# A nanobody loop against a strand and its neighbouring loop

How does a protein grip a surface where greasy side chains, charges and bare backbone lie side by side? Hydrophobic groups gain from burial, but any polar group stripped of water needs a new partner. That is the problem posed by our target, a dinitrogenase iron-molybdenum cofactor biosynthesis domain-containing protein from a Candidatus Bathyarchaeota archaeon.

The target sequence: MVKLKIAVPTKAYAGLEDVVSEVFGKAKTFTIVEVENGQIRNVHVIDNPAASYDYGSGPVAVKTLADLKVDFVLAAELGPGASGLLEHHNIRKVLVKPNTKVSDAVKENVAKLKV

The starting binder, a nanobody: QVQLVESGGGSVQAGGSLRLSCAASGNTSDIYNYGWFRQAPGKEREGVAALNLSVGKTYYADSVKGRFTVSLDNAKNTVYLQMNSLKPEDTALYYCAASGINFISSYFGPSYFDYWGQGTQVTVSA

Structure prediction before any mutation:
Amino acid sequence: MVKLKIAVPTKAYAGLEDVVSEVFGKAKTFTIVEVENGQIRNVHVIDNPAASYDYGSGPVAVKTLADLKVDFVLAAELGPGASGLLEHHNIRKVLVKPNTKVSDAVKENVAKLKV
Amino acid sequence: QVQLVESGGGSVQAGGSLRLSCAASGNTSDIYNYGWFRQAPGKEREGVAALNLSVGKTYYADSVKGRFTVSLDNAKNTVYLQMNSLKPEDTALYYCAASGINFISSYFGPSYFDYWGQGTQVTVSA
């Protein structure tokens, strides 16, 4: 049984119906999608605590995802700082187009997401 | 695979009541959510009510809160939508839906649901 936890920076609270945010660190929310054997099995949305930060939103966002034990991030853009921090926490990244529907982004990339 | 069959639609006058039924069959043990959606002519399909089986919570669109109640009879594998105080704007084709995705949110939409019934018409005359 292969279980993966995927974080998607999103714009609101619609979960699978939401879209990928243009930004990572100051995204309003993260949509957390759990996939088992290639199928979506669990979805919940969290507020991004970093969204309200004047400075240092990238590290706070990465810490938040690391604490949730996220395996992958599907994001539109990641700066080298955020990318390095994700790598440090063994969180792999996949670049996707901004404003892509979350359900589509996950389904289109699920085959690339390996343990 | 899950099959869903709706029944109980019909015509009523405003202020009346109807109860929709949705008989679920097949492999229902993996279903976490049931939902009711509706689609009026020329409009997009919208969520009406949902029931999360893992925590027993129900969710409603603002337009139907206090008037509609979703419930499940586990023994019959049948989901109900009790619709009271019906208004002409409730006129639509009503769909039952089921999801193997566990979600706990009032922000439910069609992308969450894998299984759909064929729909039952509800018509509310002024």
């Amino acid at each position: 049984m292969v279980k993966l936890k995927i974080a998607v920076p999103t714009k609101a609270y619609a979960g699978l119906e939401d879209v990928v945010s243009e930004v990572f660190g100051k995204a309003k929310t993260f949509t957390i999608v759990e996939v088992e054997n290639g199928q979506i099995r669990n979805v919940h949305v969290i507020d991004n605590p970093a969204a309200s930060y004047d400075y240092g939103s990238g590290p706070v966002a990465v810490k938040t995802l690391a604490d949730l034990k996220v395996d992958f991030v599907l994001a539109a853009e990641l700066g080298p700082g955020a990318s390095g921090l994700l790598e440090h926490h063994n969180i792999r990244k996949v670049l996707v187009k901004p404003n892509t529907k979350v359900s589509d982004a996950v389904k289109e990339n699920v085959a690339k997401l390996k343990v | 695979q899950v099959q869903l069959v709706e029944s109980g639609g019909g015509s009523v006058q405003a202020g009346g009541s109807l109860r929709l039924s949705c008989a679920a069959s097949g492999n229902t043990s993996d279903i976490y959510n049931y939902g009711w959606f509706r689609q009026a002519p020329g409009k997009e399909r919208e969520g009406v009510a949902a029931l999360n089986l893992s925590v027993g919570k129900t969710y409603y669109a603002d337009s139907v809160k206090g008037r509609f109640t979703v419930s499940l009879d586990n023994a019959k594998n049948t989901v109900y939508l009790q619709m009271n105080s019906l208004k002409p704007e409730d006129t639509a084709l009503y769909y039952c839906a089921a999801s193997g995705i566990n979600f706990i949110s009032s922000y439910f939409g069609p992308s969450y649901f894998d299984y759909w019934g064929q729909g039952t018409q509800v018509t509310v005359s002024a």

Every structure here is predicted and every binding outcome inferred from those predictions, with nothing measured. Numbering is sequential along each chain, with no antibody scheme.

The starting binder works through CDR3. Its Ile101 and Asn102 meet the target strand running from Gln39 to Val43, while its Tyr107, Ser111 and Tyr112 meet the target loop from Tyr13 to Glu17. Each round mutates the current lead, the best binder so far.

## CDR3 at Val43 and Tyr13

Binder Phe103 only grazes target Val43. How should we rate F103W for predicted binding? Harmful, most likely. The variant finds no dependable pose, so there are no contacts to explain why the larger ring fares worse here.

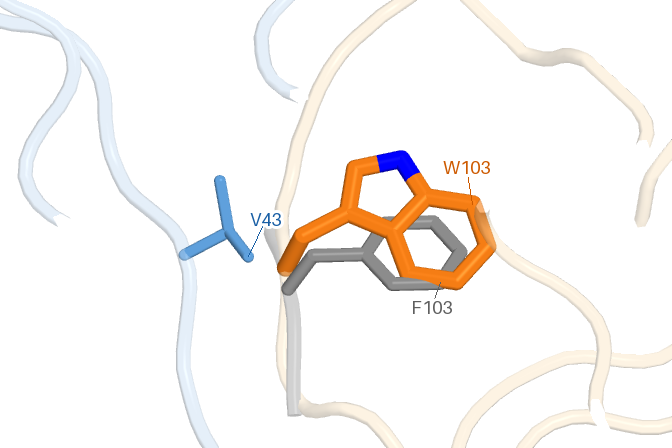
F103W beside target Val43, with the old side chain gray, the new one orange and target residues blue. These views use one predicted model apiece and draw its polar contacts as dashes; some don't hold up in repeat predictions, and the text doesn't count them.

Binder Asn102 pairs backbone to backbone with target Arg41 and Val43, while Ser105 brushes target Tyr13 and Tyr107 rests against it. With N102F, S105T and Y107R, is the predicted hold any different? Yes, it loosens. No clear pose emerges. Disturbing both the strand pairing and an aromatic contact may be responsible, but we cannot separate the mutations.

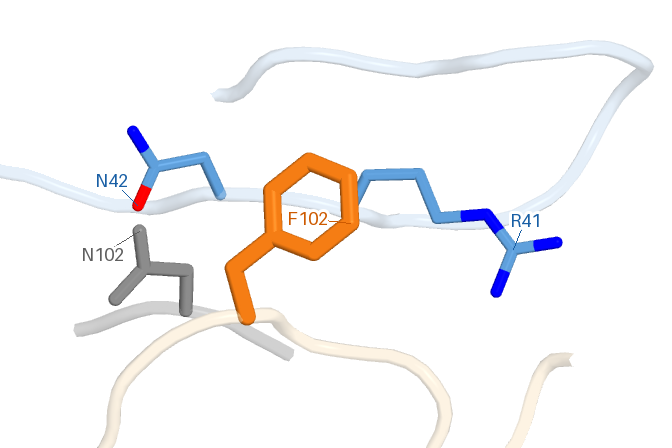
N102F with target Arg41 and Asn42.

Binder Thr28 and Asp114 have no lasting contact, Gly100 skims target Arg41, and Tyr107 lies against target Tyr13. Would T28I, G100D, Y107R and D114N improve on the current lead? No, a predicted setback. The docking is uncertain, and although aspartate might seem a natural partner for Arg41, nothing shows such a pair forming.

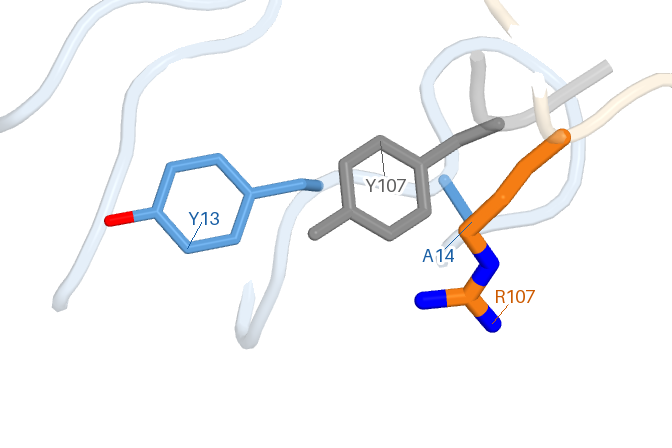
Y107R with target Tyr13 and Ala14.

Take the same free Thr28, Phe103 near target Val43, and Tyr107 on target Tyr13. Does T28I, F103Y and Y107R together retain, exceed or fall short of the current lead's predicted binding? It falls short, without a settled pose. Y107R recurs in these losses, suggesting that a flexible cation substitutes poorly for the ring, though it is never tested alone.

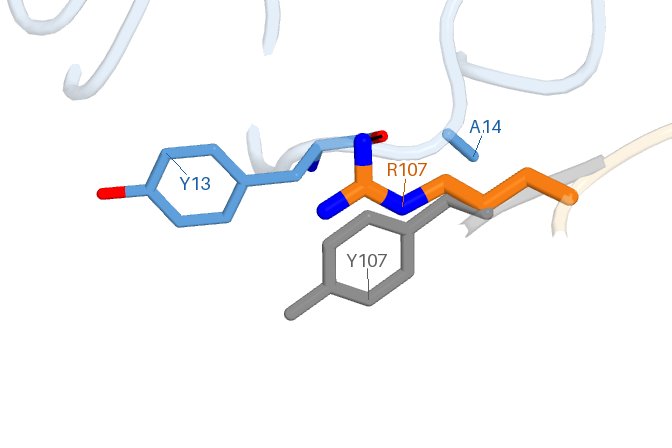
Y107R near target Tyr13 and Ala14.

## The edges of the contact

Binder Val55, in CDR2, has no steady partner, while Gly100 and Pro110 lightly touch target Arg41 and Glu17 respectively. Is predicted binding lower or higher after V55I, G100F and P110N? Higher, and this becomes the current lead. Asn110 makes a backbone hydrogen bond to Glu17, Phe100 only skims Arg41, and Ile55 stays out of contact. The new bond may help, but the credit belongs to the set.

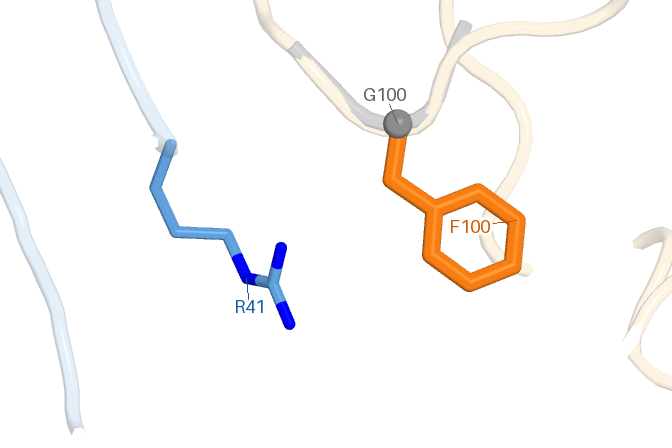
G100F beside target Arg41.

Binder Asn102 pairs with the target strand, Tyr107 covers target Tyr13 and Ala14, and Gly109 brushes Glu17. Tyr112 hydrogen-bonds to the backbone of target Ala14 and Leu16 and leans on Leu16 and Val43. How do we rate N102T, Y107F, G109H and Y112M? Very harmful, the prediction says, and no reliable pose remains. Methionine has no hydroxyl to offer that backbone, one plausible cost among several.

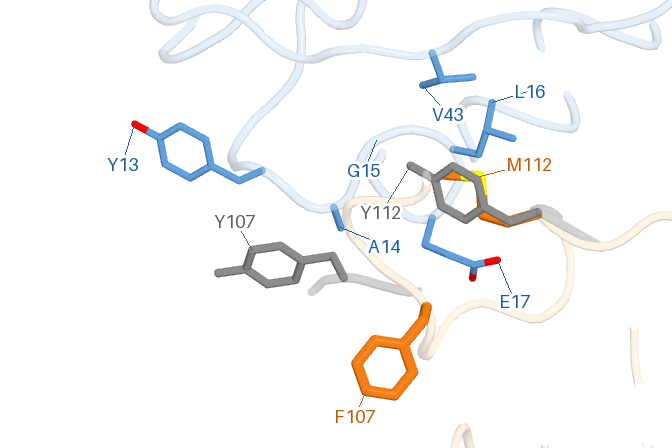
Y112M and Y107F laid onto the earlier design's pose, with target Tyr13 through Glu17 and Val43.

Binder Asn33 and Thr58 make no regular contact, Phe103 grazes target Val43, and Asn110 has its backbone bond to target Glu17. Do N33Y, T58P, F103W and N110P change the predicted hold? Yes, it tightens, and we carry all of them forward. Trp103 now packs against Val43, while Tyr33 and Pro58 stay clear. The restored Pro110 merely brushes Glu17, and binder Ser111 loses a hydrogen bond to target Lys101. Burying more of the valine may outweigh those losses, but F103W alone was unfavorable in the starting binder, so any benefit seems to depend on its company.

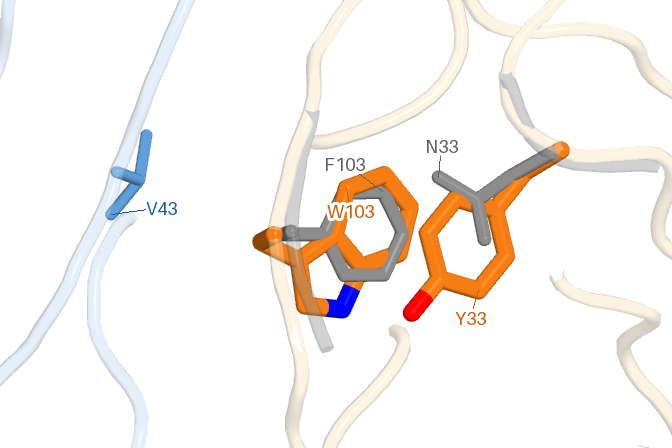
F103W and N33Y, with target Val43.

## Around Glu17 and Ile40

Binder Ile101 sits on target Ile40 and Asn42. Ser111 nestles against target Glu17, hydrogen-bonding to it and to target Ser103, while Tyr107 and Tyr112 hold the target loop. Would I101V, Y107F, S111Y and Y112M improve our candidate? No, a large predicted setback, with no trustworthy pose. A bulky ring probably fits badly in serine's polar niche, and both original tyrosine hydroxyls go too.

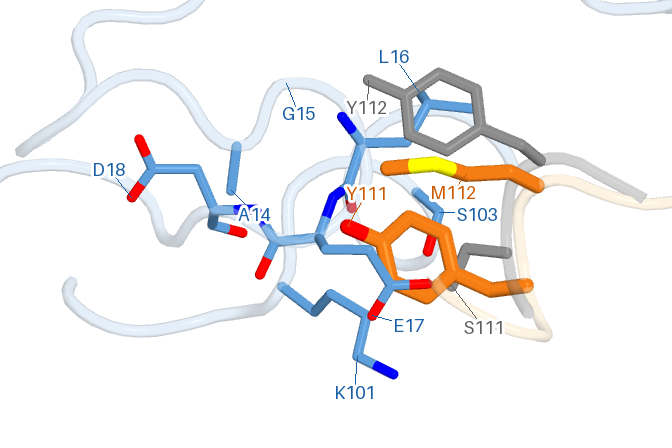
S111Y and Y112M laid onto the earlier design's pose, with target Ala14 through Asp18, Lys101 and Ser103.

In the current lead, Phe100 rests on target Arg41, Ile101 on Ile40 and Asn42, Tyr107 on Tyr13 and Ala14, and Ser111 on Glu17. Does the variant with F100D, I101M, Y107I and S111R retain, exceed or fall short of its predicted binding? It falls far short and cannot be placed with confidence. Charges that complement Arg41 and Glu17 on paper apparently fail to make up for the altered packing and hydrogen bonds.

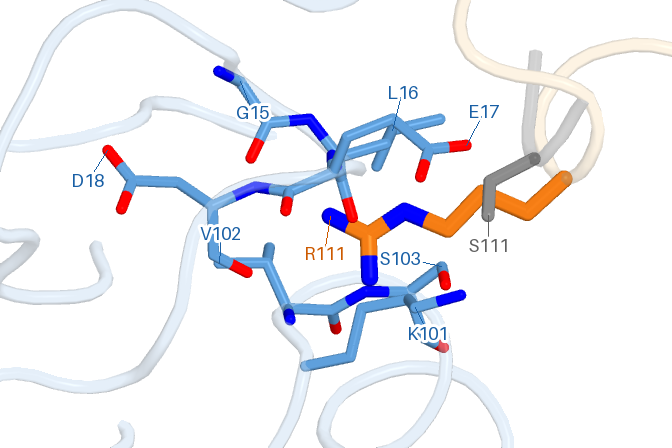
S111R laid onto the earlier design's pose, with target Gly15 through Asp18 and Lys101 through Ser103.

Binder Pro110 just touches target Glu17. Is predicted binding lower or higher after P110K alone? Lower. Lys110 only brushes Glu17 and target Lys101, with no salt bridge. Since a neutral asparagine was compatible with a gain here, the trouble may be a positive charge placed near another lysine.

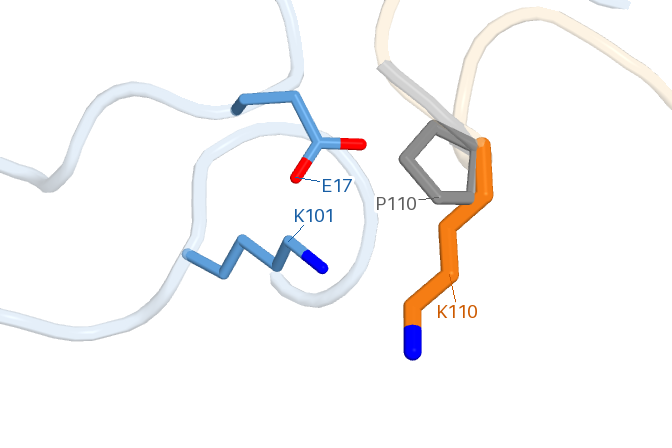
P110K with target Glu17 and Lys101.

Binder Phe100 lies on target Arg41, Tyr107 on Tyr13 and Ala14, and Pro110 near Glu17. What rating do F100P, Y107F and P110G earn? Strongly harmful, by prediction. No firm pose appears. Proline restricts the backbone and glycine frees it, so together they may reshape CDR3, besides removing the ring from Arg41.

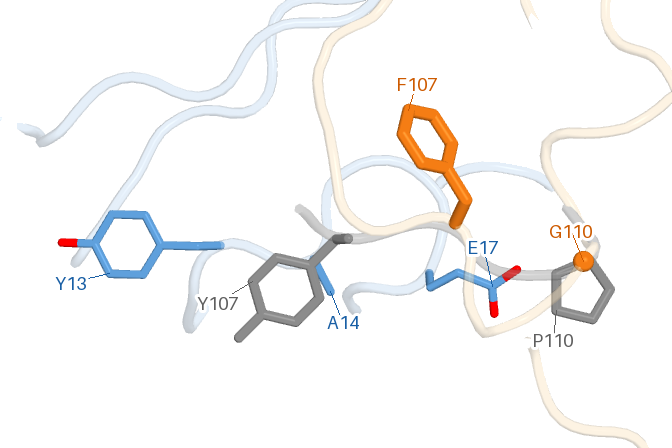
Y107F and P110G laid onto the earlier design's pose, with target Tyr13, Ala14 and Glu17.

Binder Phe100 and Ile101 cover target Ile40 through Asn42, Ser105 has no stable contact, and Gly109 skims target Glu17. Do F100L, I101Y, S105E and G109S alter the predicted hold? Yes, it weakens sharply, and the pose is unresolved. Tyrosine may be too large for isoleucine's place on the strand, though any of these mutations could contribute.

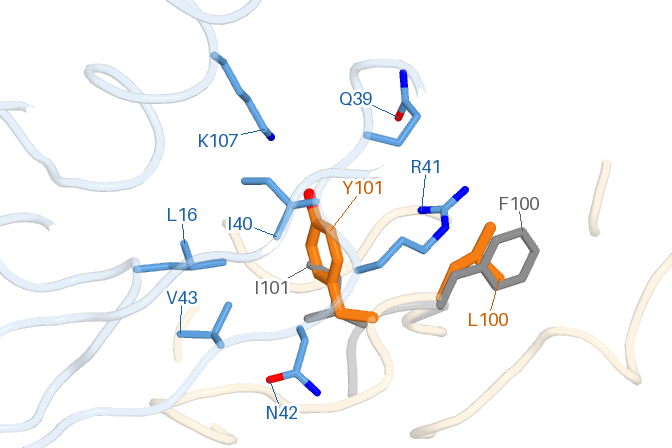
I101Y and F100L laid onto the earlier design's pose, with target Leu16, Gln39 through Val43 and Lys107.

Consider again binder Phe100 and Ile101 on the target strand, Tyr107 on target Tyr13, and Ser111 bonded to target Glu17 and Ser103. Would F100V, I101L, Y107F and S111G be an improvement? No, a major predicted setback, lacking a convincing pose. Several swaps look mild, but leucine branches differently from isoleucine and glycine has no hydroxyl, so small misfits may add up.

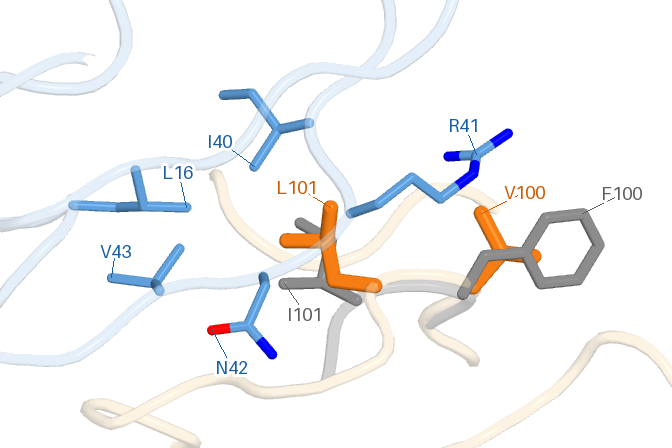
I101L and F100V laid onto the earlier design's pose, with target Leu16 and Ile40 through Val43.

## The strand pairing and the ends of CDR3

Binder Phe100 rests on target Arg41, Asn102 pairs with Arg41 and Val43, Pro110 grazes Glu17, and Tyr112 bridges the target loop and Val43. With F100A, N102R, P110L and Y112G, is predicted binding retained, exceeded or missed? Missed by a wide margin. No definite pose survives, plausibly because two rings vanish while a positive charge arrives beside Arg41.

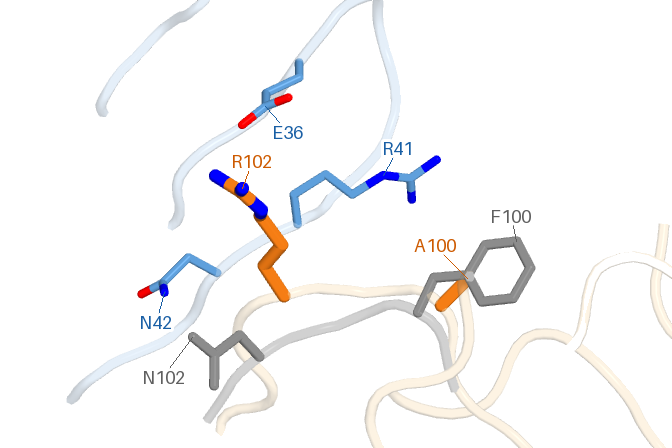
N102R and F100A laid onto the earlier design's pose, with target Glu36, Arg41 and Asn42.

Binder Asn102 bonds to target Arg41 and Val43 through its backbone, which methionine also has. Is predicted binding lower or higher after N102M? Much lower. Met102 keeps the Arg41 bond and packs against that residue, but the Val43 bond disappears. Binder Phe100 loses its packing on Arg41, Tyr107 trades target Tyr13 for Glu17, and Tyr112 loses its packing on Glu17. The asparagine side chain probably helps hold the loop in shape, so even a backbone contact can depend on residue identity.

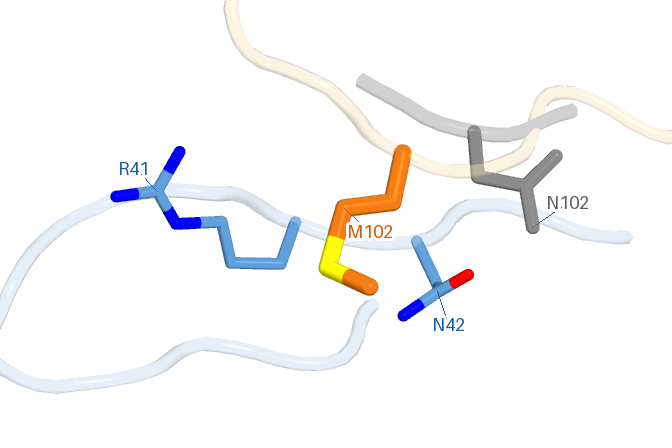
N102M with target Arg41 and Asn42.

Binder Phe100 and Asn102 face target Arg41, Ser111 bonds to target Glu17 and Ser103, and Tyr112 to the backbone of Ala14 and Leu16. How do we rate F100Y, N102S, S111V and Y112H? Very harmful, most likely, with no assured pose in the prediction. Valine lacks serine's hydroxyl and histidine lacks tyrosine's reach, so the polar network may unravel.

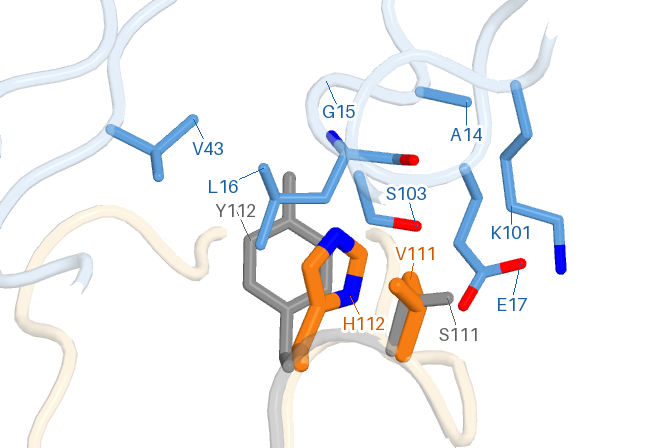
Y112H and S111V laid onto the earlier design's pose, with target Ala14 through Glu17, Val43, Lys101 and Ser103.

Binder Asp114 has no consistent contact with the target. Does D114N alone change the predicted hold? Yes, it holds on better, and this becomes the current lead. Asn114 makes no steady contact either, so direct interactions do not explain the gain. Removing a negative charge might ease the approach to target Glu17 or settle CDR3. Notice that this mutation was also present in an earlier losing combination.

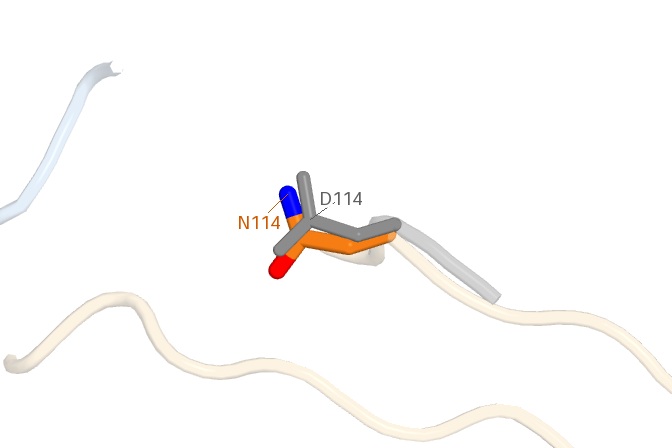
D114N, with no target residue close enough to be drawn.

Binder Phe100 now lies across target Gln39 and Arg41, Gly109 skims Glu17, and Ser111 and Tyr112 hydrogen-bond to the target loop and pack against it. Would F100W, G109Y, S111I and Y112V improve on the current lead? No, a severe predicted setback. The pose is again undetermined, perhaps because branched hydrocarbons cannot satisfy the polar groups that the hydroxyls served.

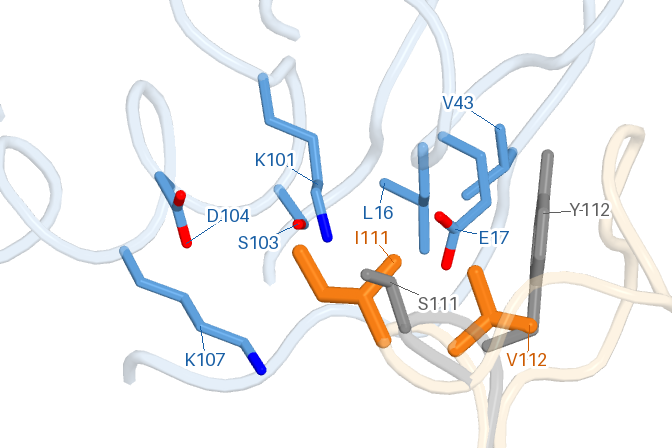
S111I and Y112V laid onto the earlier design's pose, with target Leu16, Glu17, Val43, Lys101, Ser103, Asp104 and Lys107.

## What the site asks for

The best design overall carries N33Y, V55I, T58P, G100F, F103W and D114N. Its predicted binding is far better than the start's, and its modelled interface is moderately confident.

Its sequence: QVQLVESGGGSVQAGGSLRLSCAASGNTSDIYYYGWFRQAPGKEREGVAALNLSIGKPYYADSVKGRFTVSLDNAKNTVYLQMNSLKPEDTALYYCAASFINWISSYFGPSYFNYWGQGTQVTVSA

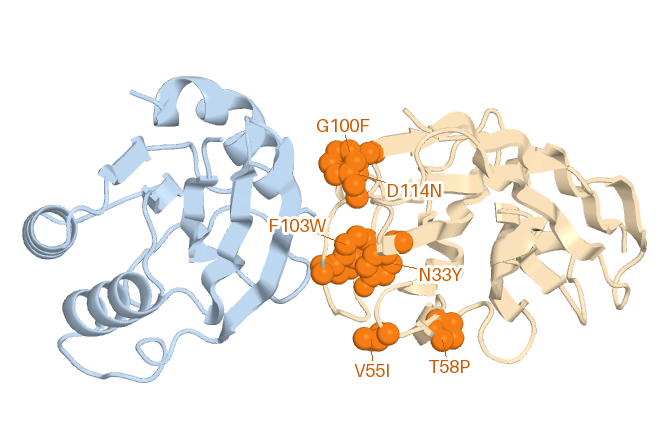
The final complex, target pale blue and binder pale orange, with side chains that differ from the start as orange spheres.

Along the target strand, the predictions favor an aromatic Phe100 over Gln39 and Arg41, a branched Ile101 on Ile40 and Asn42, Asn102 pairing with the backbone of Arg41 and Val43, and, in this background, Trp103 on Val43. At the target loop they favor Tyr107 on Tyr13 and Ala14, a small polar Ser111 bonding to Glu17 and target Ser103, and Tyr112 supplying both packing and hydrogen bonds to the backbone. Away from the contact, they prefer neutral asparagine to aspartate at binder position 114.

They argue most directly against methionine at binder position 102 and lysine at 110. The remaining cautions come from combined mutations and are less certain: avoid trading the binder's Ser111 or Tyr112 for purely hydrophobic residues, adding charges merely because an opposite one lies nearby, or replacing several contact residues at once.